# Side-chain edits in a minibinder directed at a VOC domain-containing protein

The target is a VOC domain-containing protein, possibly a single domain of it. Its site spans strands, short helical stretches and loops, mixing nonpolar surface with charged side chains and exposed backbone. All structures and binding outcomes described here are computed predictions, and none comes from an experiment.

Target sequence: MASLLSRPPQRLHHHAYVVKDQEANRHFFEDILGIPLAATWCEQHFNTWVNRDVAFCHTFYSLGDGGALAFFSFADDEVYRKTQAEKPAEIGAFDHVAFKVDDATYDELVARLKQAGEPVRETDHGYCRSMYCTSPDGLVVEFTVDPPDAARIEAIRRADAHAELARWMAGDHRTNNDLRAHTA

Starting binder, 70 residues: GLTKAEKLARAAAAFKKATGNYMDGLFDWKYGVMNPGKVSEERTQELLDALKQAKADHQQAHDNFLEARK

In silico complex, binder last:
């Protein structure tokens, strides 16, 4: 039986995503969404892709649990272009970042996006609802309200997590999503 | 002609429209891939091509907005 960590990691410290323009990104997250800019770090390091010193900026936006959204930008266009090379368009359909919010915050975010004329896409998954927006750099951001029944569902899924993974790995891909009823 | 403020406003609007088209492209292609019995293979390829174009258009609209902001 494999041992687990004595204490789990406490929370996500930050994510990281590359952006073209820090101010366009700040306007989206802070002015439109209301998520505050908490830090702007400026550094310079030798960069082996271009074989010269490259200045970069790392901005942080505060979340309610002490974690952050974090974004890199480069003063060097060649370095930026290299970070974007070979990124297929379809990756954004699955790779995204999702945040838990309460109902009031969800409604406020939707209202803020609509007031700003920003596209928003809402999905009701049955017991929870989600809304999606897209940053100036194409990062898909999801905000989700957990269902009232989330704790029960999580307990059931924790209890069968290894058995269901083993089933998947054996090629049995039958759904087990009956615990989350859809509203149609 | 258009004022600088009007040109910036048009670039911002085009950028938001391109963002919506990109979001639609992602979700439409994903649906096609996930539902082969409901969406033909040929249609799913058309959706992928449209998604690639929508991503390129979104990136261009972003660049156009930044240029207009200058």
């Amino acid at each position: 039986m494999a041992s687990l960590l004595s204490r789990p990691p406490q929370r996500l410290h930050h994510h990281a995503y590359v952006v073209k323009d820090q101010e366009a990104n700040r306007h989206f997250f802070e002015d439109i969404l209301g998520i505050p800019l908490a830090a702007t770090w400026c550094e310079q390091h030798f960069n082996t892709w271009v074989n010269r010193d490259v200045a970069f900026c790392h901005t942080f936006y505060s979340l309610g649990d002490g974690g952050a959204l974090a974004f890199f930008s480069f003063a060097d266009d060649e370095v930026y272009r290299k970070t974007q090379a070979e990124k297929p368009a379809e990756i954004g359909a699955f790779d995204h970042v999702a945040f838990k919010v309460d109902d009031a915050t969800y409604d406020e975010l939707v209202a803020r996006l609509k007031q700003a004329g920003e596209p928003v896409r809402e999905t009701d998954h049955g017991y929870c609802r989600s809304m999606y927006c897209t940053s100036p750099d194409g990062l898909v951001v999801e905000f989700t309200v957990d269902p009232p029944d989330a704790a029960r569902i999580e307990a059931i899924r924790r209890a069968d997590a290894h058995a269901e993974l083993a089933r998947w790995m054996a090629g049995d891909h039958r759904t087990n999503n009956d615990l989350r009823a859809h509203t149609a | 002609g258009l004022t600088k403020a009007e040109k910036l406003a048009r670039a911002a609007a085009a950028f938001k429209k391109a963002t919506g088209n990109y979001m639609d492209g992602l979700f439409d292609w994903k649906y096609g891939v996930m539902n082969p019995g409901k969406v033909s293979e040929e249609r799913t390829q058309e959706l992928l091509d449209a998604l690639k174009q929508a991503k390129a258009d979104h990136q261009q609209a972003h660049d156009n907005f930044l240029e207009a902001r200058k």

The binder's first helix crosses target residues Ala116 to Arg121 and Tyr132 to Gly138, then reaches Ala93 and Phe94. Its second helix runs from the target's Ala89 and Glu90, past Pro136, to Lys20 and Asp21. Each mutant is made from, and compared with, the best design so far, called the template. Edits always refer to binder residues.

(1) With p.His62Val, predicted affinity falls. In the second helix, His62 lies against target Pro136 and Asp137 and hydrogen-bonds to the Pro136 backbone. Valine is shorter, cannot make that bond and only grazes the proline, which suggests that reach and a polar group both matter at this loop.

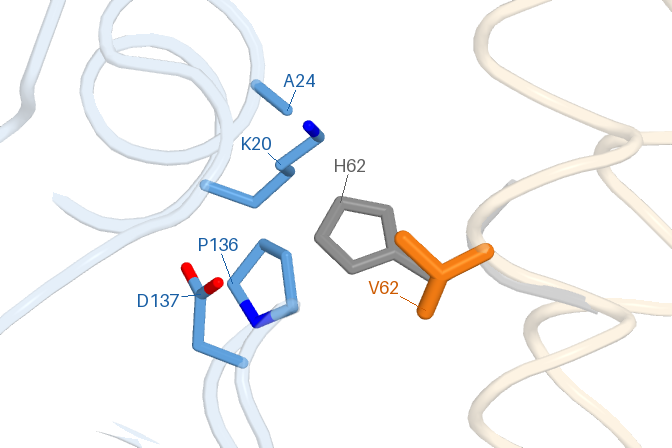
Edit p.His62Val near target Pro136 and Asp137, with the old side chain in gray, the new one in orange and target residues in blue. Each close-up shows one of several predicted models, with close polar atoms joined by dashes; the text goes by what most predictions agree on, which may be fewer bonds.

(2) The mutant p.Lys16Ser/p.Arg69Phe brings a large predicted loss. Binder Lys16 hydrogen-bonds to the backbone of target Ala116, while binder Arg69 forms a salt bridge with target Asp21. The mutant cannot be placed reliably on the target. Serine probably lacks the reach and phenylalanine lacks the charge, but their effects cannot be separated.

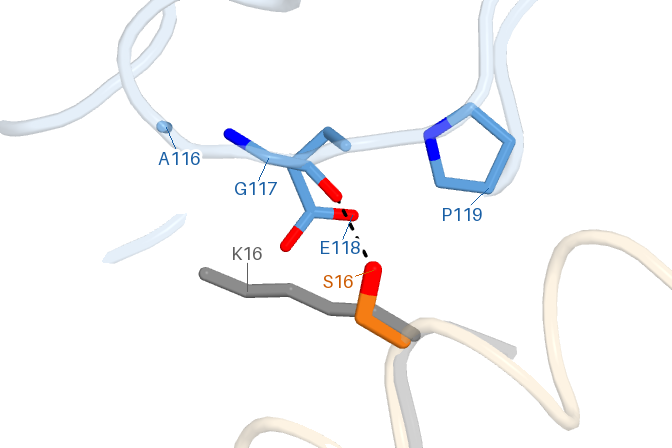
Edit p.Lys16Ser beside target Ala116, Gly117, Glu118 and Pro119.

(3) The pair p.Phe15Tyr/p.Thr19Val is predicted to be deleterious. Both first-helix positions keep their target partners, Pro136 for residue 15 and Pro119 and Thr134 for residue 19. The tyrosine even adds a hydrogen bond to the Pro136 backbone, so the contacts do not explain the loss.

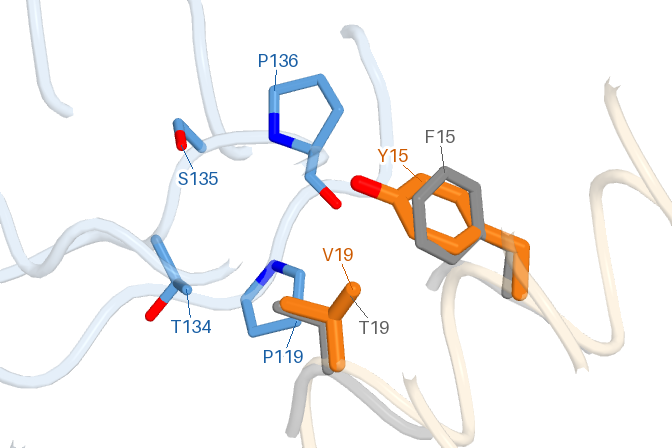
Edits p.Phe15Tyr/p.Thr19Val with target Pro119, Thr134, Ser135 and Pro136.

(4) By the model, p.Phe27Gln/p.Lys55Asp/p.His62Asp is far less likely to bind. In the template, Phe27 rests on target Arg121 and Tyr132, and binder Lys55 and His62 hydrogen-bond to the target backbone at Lys87 and Pro136, respectively. No dependable arrangement emerges for the mutant. Two new carboxylates near the target's acidic Glu90 and Asp137 may be unfavorable, though no single edit can be blamed.

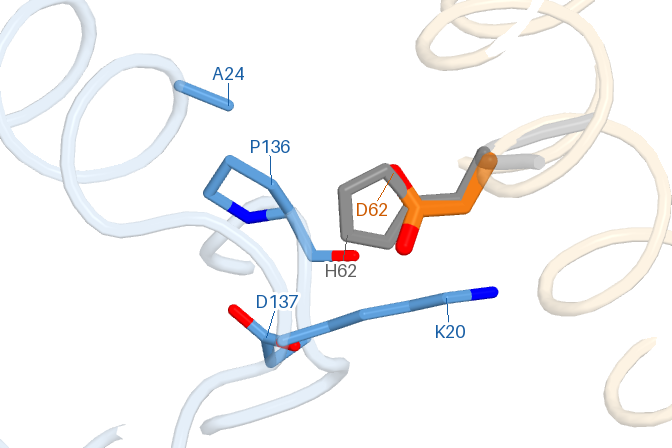
Edit p.His62Asp with target Lys20, Ala24, Pro136 and Asp137.

(5) Predicted affinity falls sharply with p.Asp24Leu. Binder Asp24 forms a salt bridge with Arg121 on a target strand, whereas leucine finds no lasting partner. Binder Tyr22, Met23 and the distant His62 each lose an interaction too, suggesting that this charge pair helps seat the whole binder.

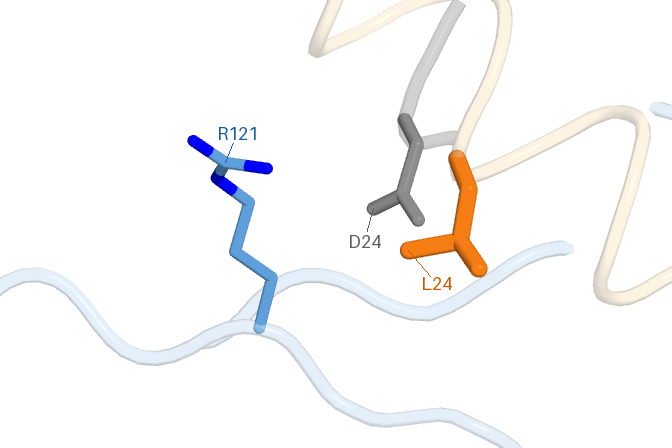
Edit p.Asp24Leu opposite target Arg121.

(6) For p.Lys30Ile, predicted affinity is lower. Binder Lys30 lies along target Ala93 and Phe94 and hydrogen-bonds to the Ala93 backbone. Isoleucine retains only the Phe94 contact. Lysine seems to suit this helical patch because it offers both a nonpolar stem and a terminal hydrogen-bond donor.

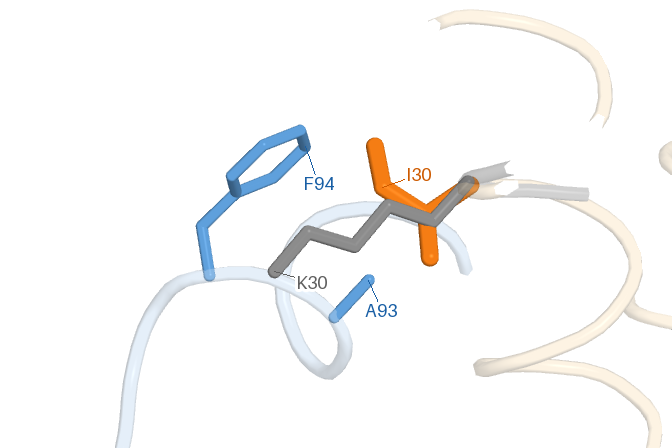
Edit p.Lys30Ile beside target Ala93 and Phe94.

(7) The mutant p.Leu26Met/p.Lys52Tyr gives a predicted gain and becomes the template. Methionine keeps leucine's contacts with target Gly92 and Ala93 and extends to Val140. Where binder Lys52 only brushes target Ala89 and Glu90, tyrosine lies against both and hydrogen-bonds to the Ala89 backbone and to Glu90. Fuller packing and new polar bonds could each contribute, and neither edit is tested alone.

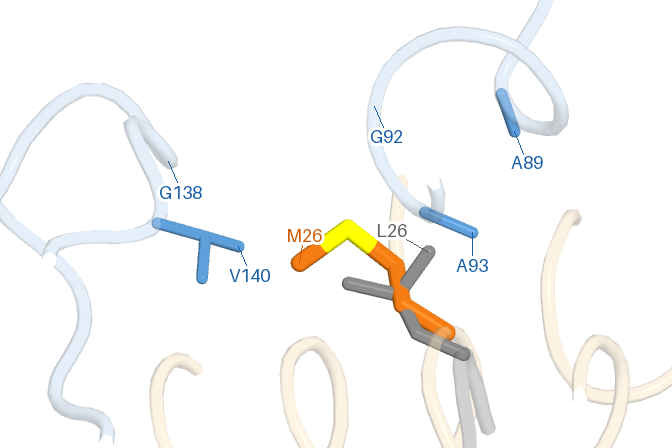
Edit p.Leu26Met with target Gly92, Ala93 and Val140.

(8) The pair p.Lys30Leu/p.Leu66Phe is predicted to be strongly deleterious. Like isoleucine, leucine at position 30 keeps target Phe94 but gives up Ala93 and its backbone bond. Phenylalanine at position 66 stays on target Asp21 while exchanging Lys20 for Ala24. The missing bond plausibly accounts for part of the loss, but the bulkier ring may add to it.

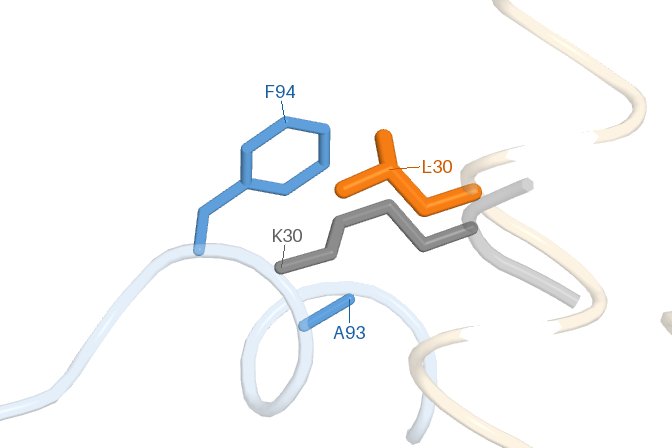
Edit p.Lys30Leu beside target Ala93 and Phe94.

(9) With p.Phe27Asp, predicted affinity rises, and the edit is carried forward. The phenylalanine touches target Arg121, Tyr132 and Val140, whereas aspartate makes only marginal contact with Arg121. Binder Asp28 also loses a salt bridge to that arginine, while binder Thr19 gains contact with target Pro119. These changes do not readily explain the gain, although a negative charge near the arginine may help.

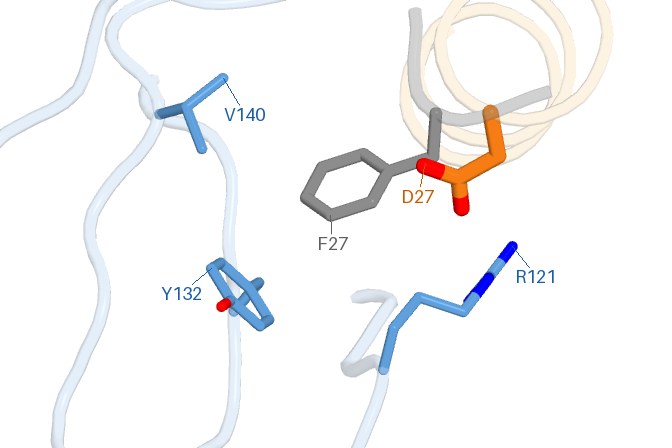
Edit p.Phe27Asp with target Arg121, Tyr132 and Val140.

(10) A large predicted loss follows p.Asp63Tyr. In the second helix, Asp63 forms a salt bridge with target Lys20, which a bulky, neutral tyrosine cannot replace. The mutant's position on the target is uncertain, so its contacts are unknown, but the result suggests that this charge pair is another anchor.

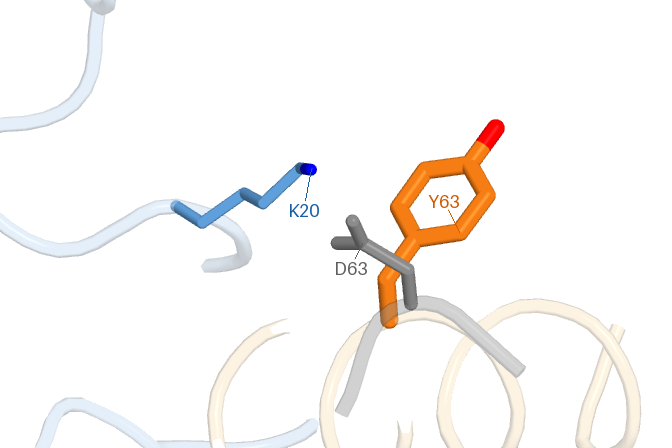
Edit p.Asp63Tyr near target Lys20, with the mutant laid onto the template's pose.

(11) The mutant p.Trp29Tyr/p.Lys55Arg/p.His62Tyr is predicted to be beneficial and becomes the template. Histidine at position 62 engages only target Pro136. Tyrosine gives up the backbone bond there but spans target Lys20, Ala24, Pro136 and Asp137, hydrogen-bonding to Asp137 and the Asp21 backbone. Binder Arg55 preserves lysine's contacts, binder Tyr29 lacks tryptophan's contact with target Phe94, and binder Lys30 lets go of target Ala93. The bridging of two target loops by Tyr62 is a plausible source of the gain, though it is not isolated.

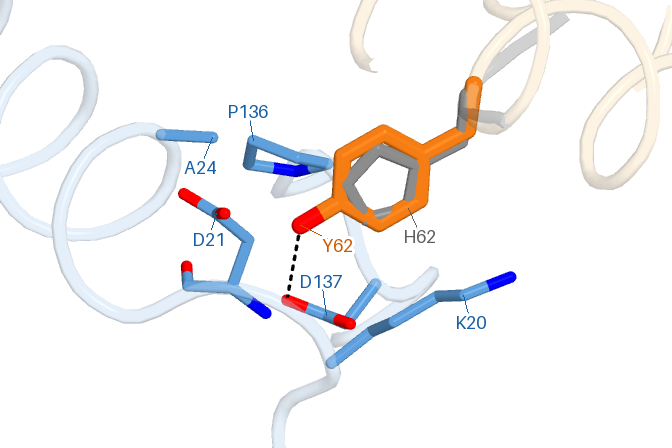
Edit p.His62Tyr with target Lys20, Asp21, Ala24, Pro136 and Asp137.

(12) Predicted affinity is lower for p.Met23Leu/p.Leu48Ala. Binder Met23 nestles among target Pro119, Arg121, Tyr132, Cys133 and Thr134, a surface that branched leucine only skims. Alanine at position 48 likewise scarcely reaches target Glu90, on which the original leucine rests. Looser packing at either position probably outweighs the new contacts made by binder Tyr22 and His58.

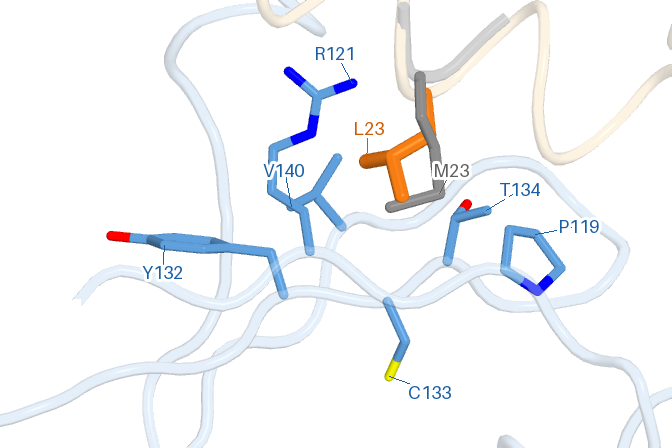
Edit p.Met23Leu among target Pro119, Arg121, Tyr132, Cys133, Thr134 and Val140.

(13) The edit p.Lys16Trp makes the design less likely to bind, by the model. Tryptophan covers target Ala116 to Glu118 and hydrogen-bonds to Glu118, but lysine's bond to the Ala116 backbone disappears, as does that from binder Tyr62 to target Asp21. These losses, or the removal of a positive charge beside the glutamate, may cost more than the ring adds.

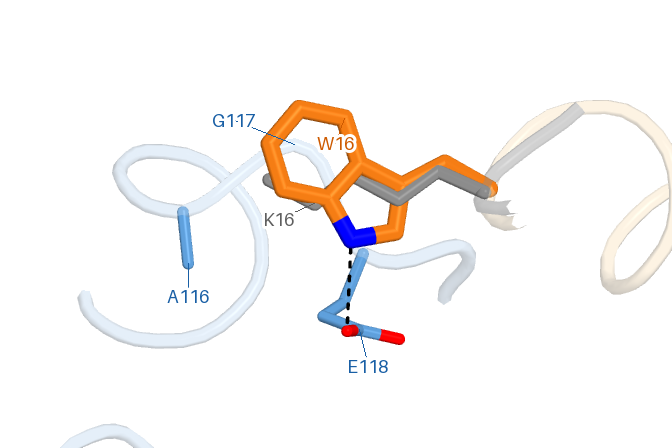
Edit p.Lys16Trp beside target Ala116, Gly117 and Glu118.

(14) With p.Met23Glu/p.Tyr29His/p.Tyr62His, predicted affinity falls steeply. Glutamate gains a salt bridge to target Arg121 and hydrogen bonds to Thr134, but abandons Pro119, Tyr132 and Cys133. Binder His29 loses target Ala93, and binder His62 retreats to target Pro136 alone. Burying a charge on a partly nonpolar surface may be costly despite its new bonds, although all three edits could contribute.

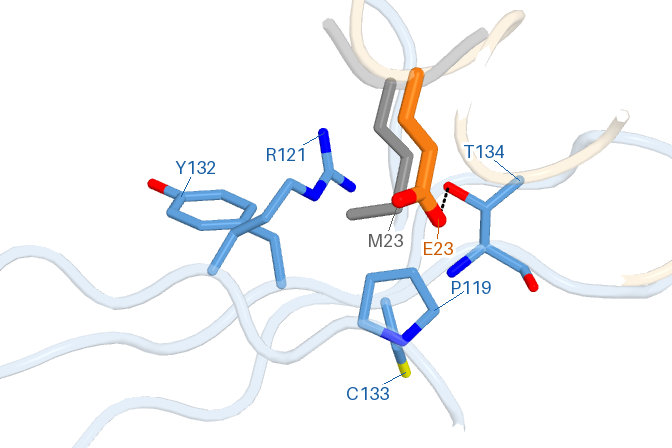
Edit p.Met23Glu among target Pro119, Arg121, Tyr132, Cys133 and Thr134.

(15) The mutant p.Met26Leu/p.Asp27Trp/p.Tyr62Asn shows a predicted loss. Leucine no longer reaches target Val140, while tryptophan restores aromatic contact with target Arg121 and Tyr132. Asparagine bonds only to the backbone of target Pro136, leaving the two loops unbridged. Each edit undoes a feature acquired earlier, so the cause cannot be assigned to one.

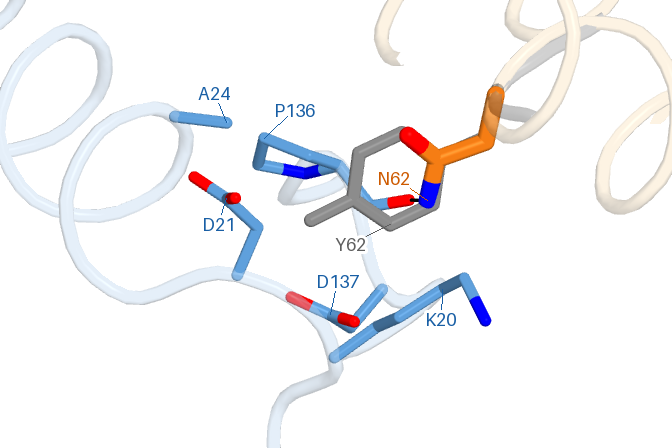
Edit p.Tyr62Asn with target Lys20, Asp21, Ala24, Pro136 and Asp137.

The best design overall is mutant 11, which carries p.Leu26Met/p.Phe27Asp/p.Trp29Tyr/p.Lys52Tyr/p.Lys55Arg/p.His62Tyr. Its predicted affinity is far higher than that of the starting binder, and its interface is modelled with confidence.

Final sequence: GLTKAEKLARAAAAFKKATGNYMDGMDDYKYGVMNPGKVSEERTQELLDALYQARADHQQAYDNFLEARK

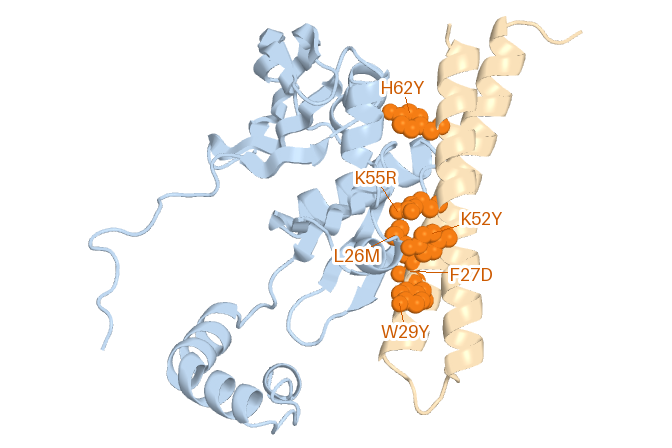
The final complex, with the target in pale blue, the binder in pale orange and side chains that differ from the start as orange spheres.

The predictions favor a binder that lays flexible nonpolar side chains across the target's strands, with Met23 on the patch around target Tyr132 and Met26 reaching target Val140. They also favor complementary charges, most clearly binder Asp24 opposite target Arg121 and binder Asp63 opposite target Lys20. At binder position 27, aspartate is preferred to phenylalanine despite making less contact.

Around this center, the favored design has lysines at positions 16 and 30, arginines at 55 and 69, and tyrosines at 52 and 62 that combine packing with hydrogen bonds. Support for the methionines, arginines and tyrosines comes only from combined edits. The predictions argue against removing either anchoring aspartate, placing branched aliphatic residues at 30 or 62, or putting tryptophan at 16, and more tentatively against leucine or glutamate at 23. An added hydrogen bond does not by itself ensure higher predicted affinity.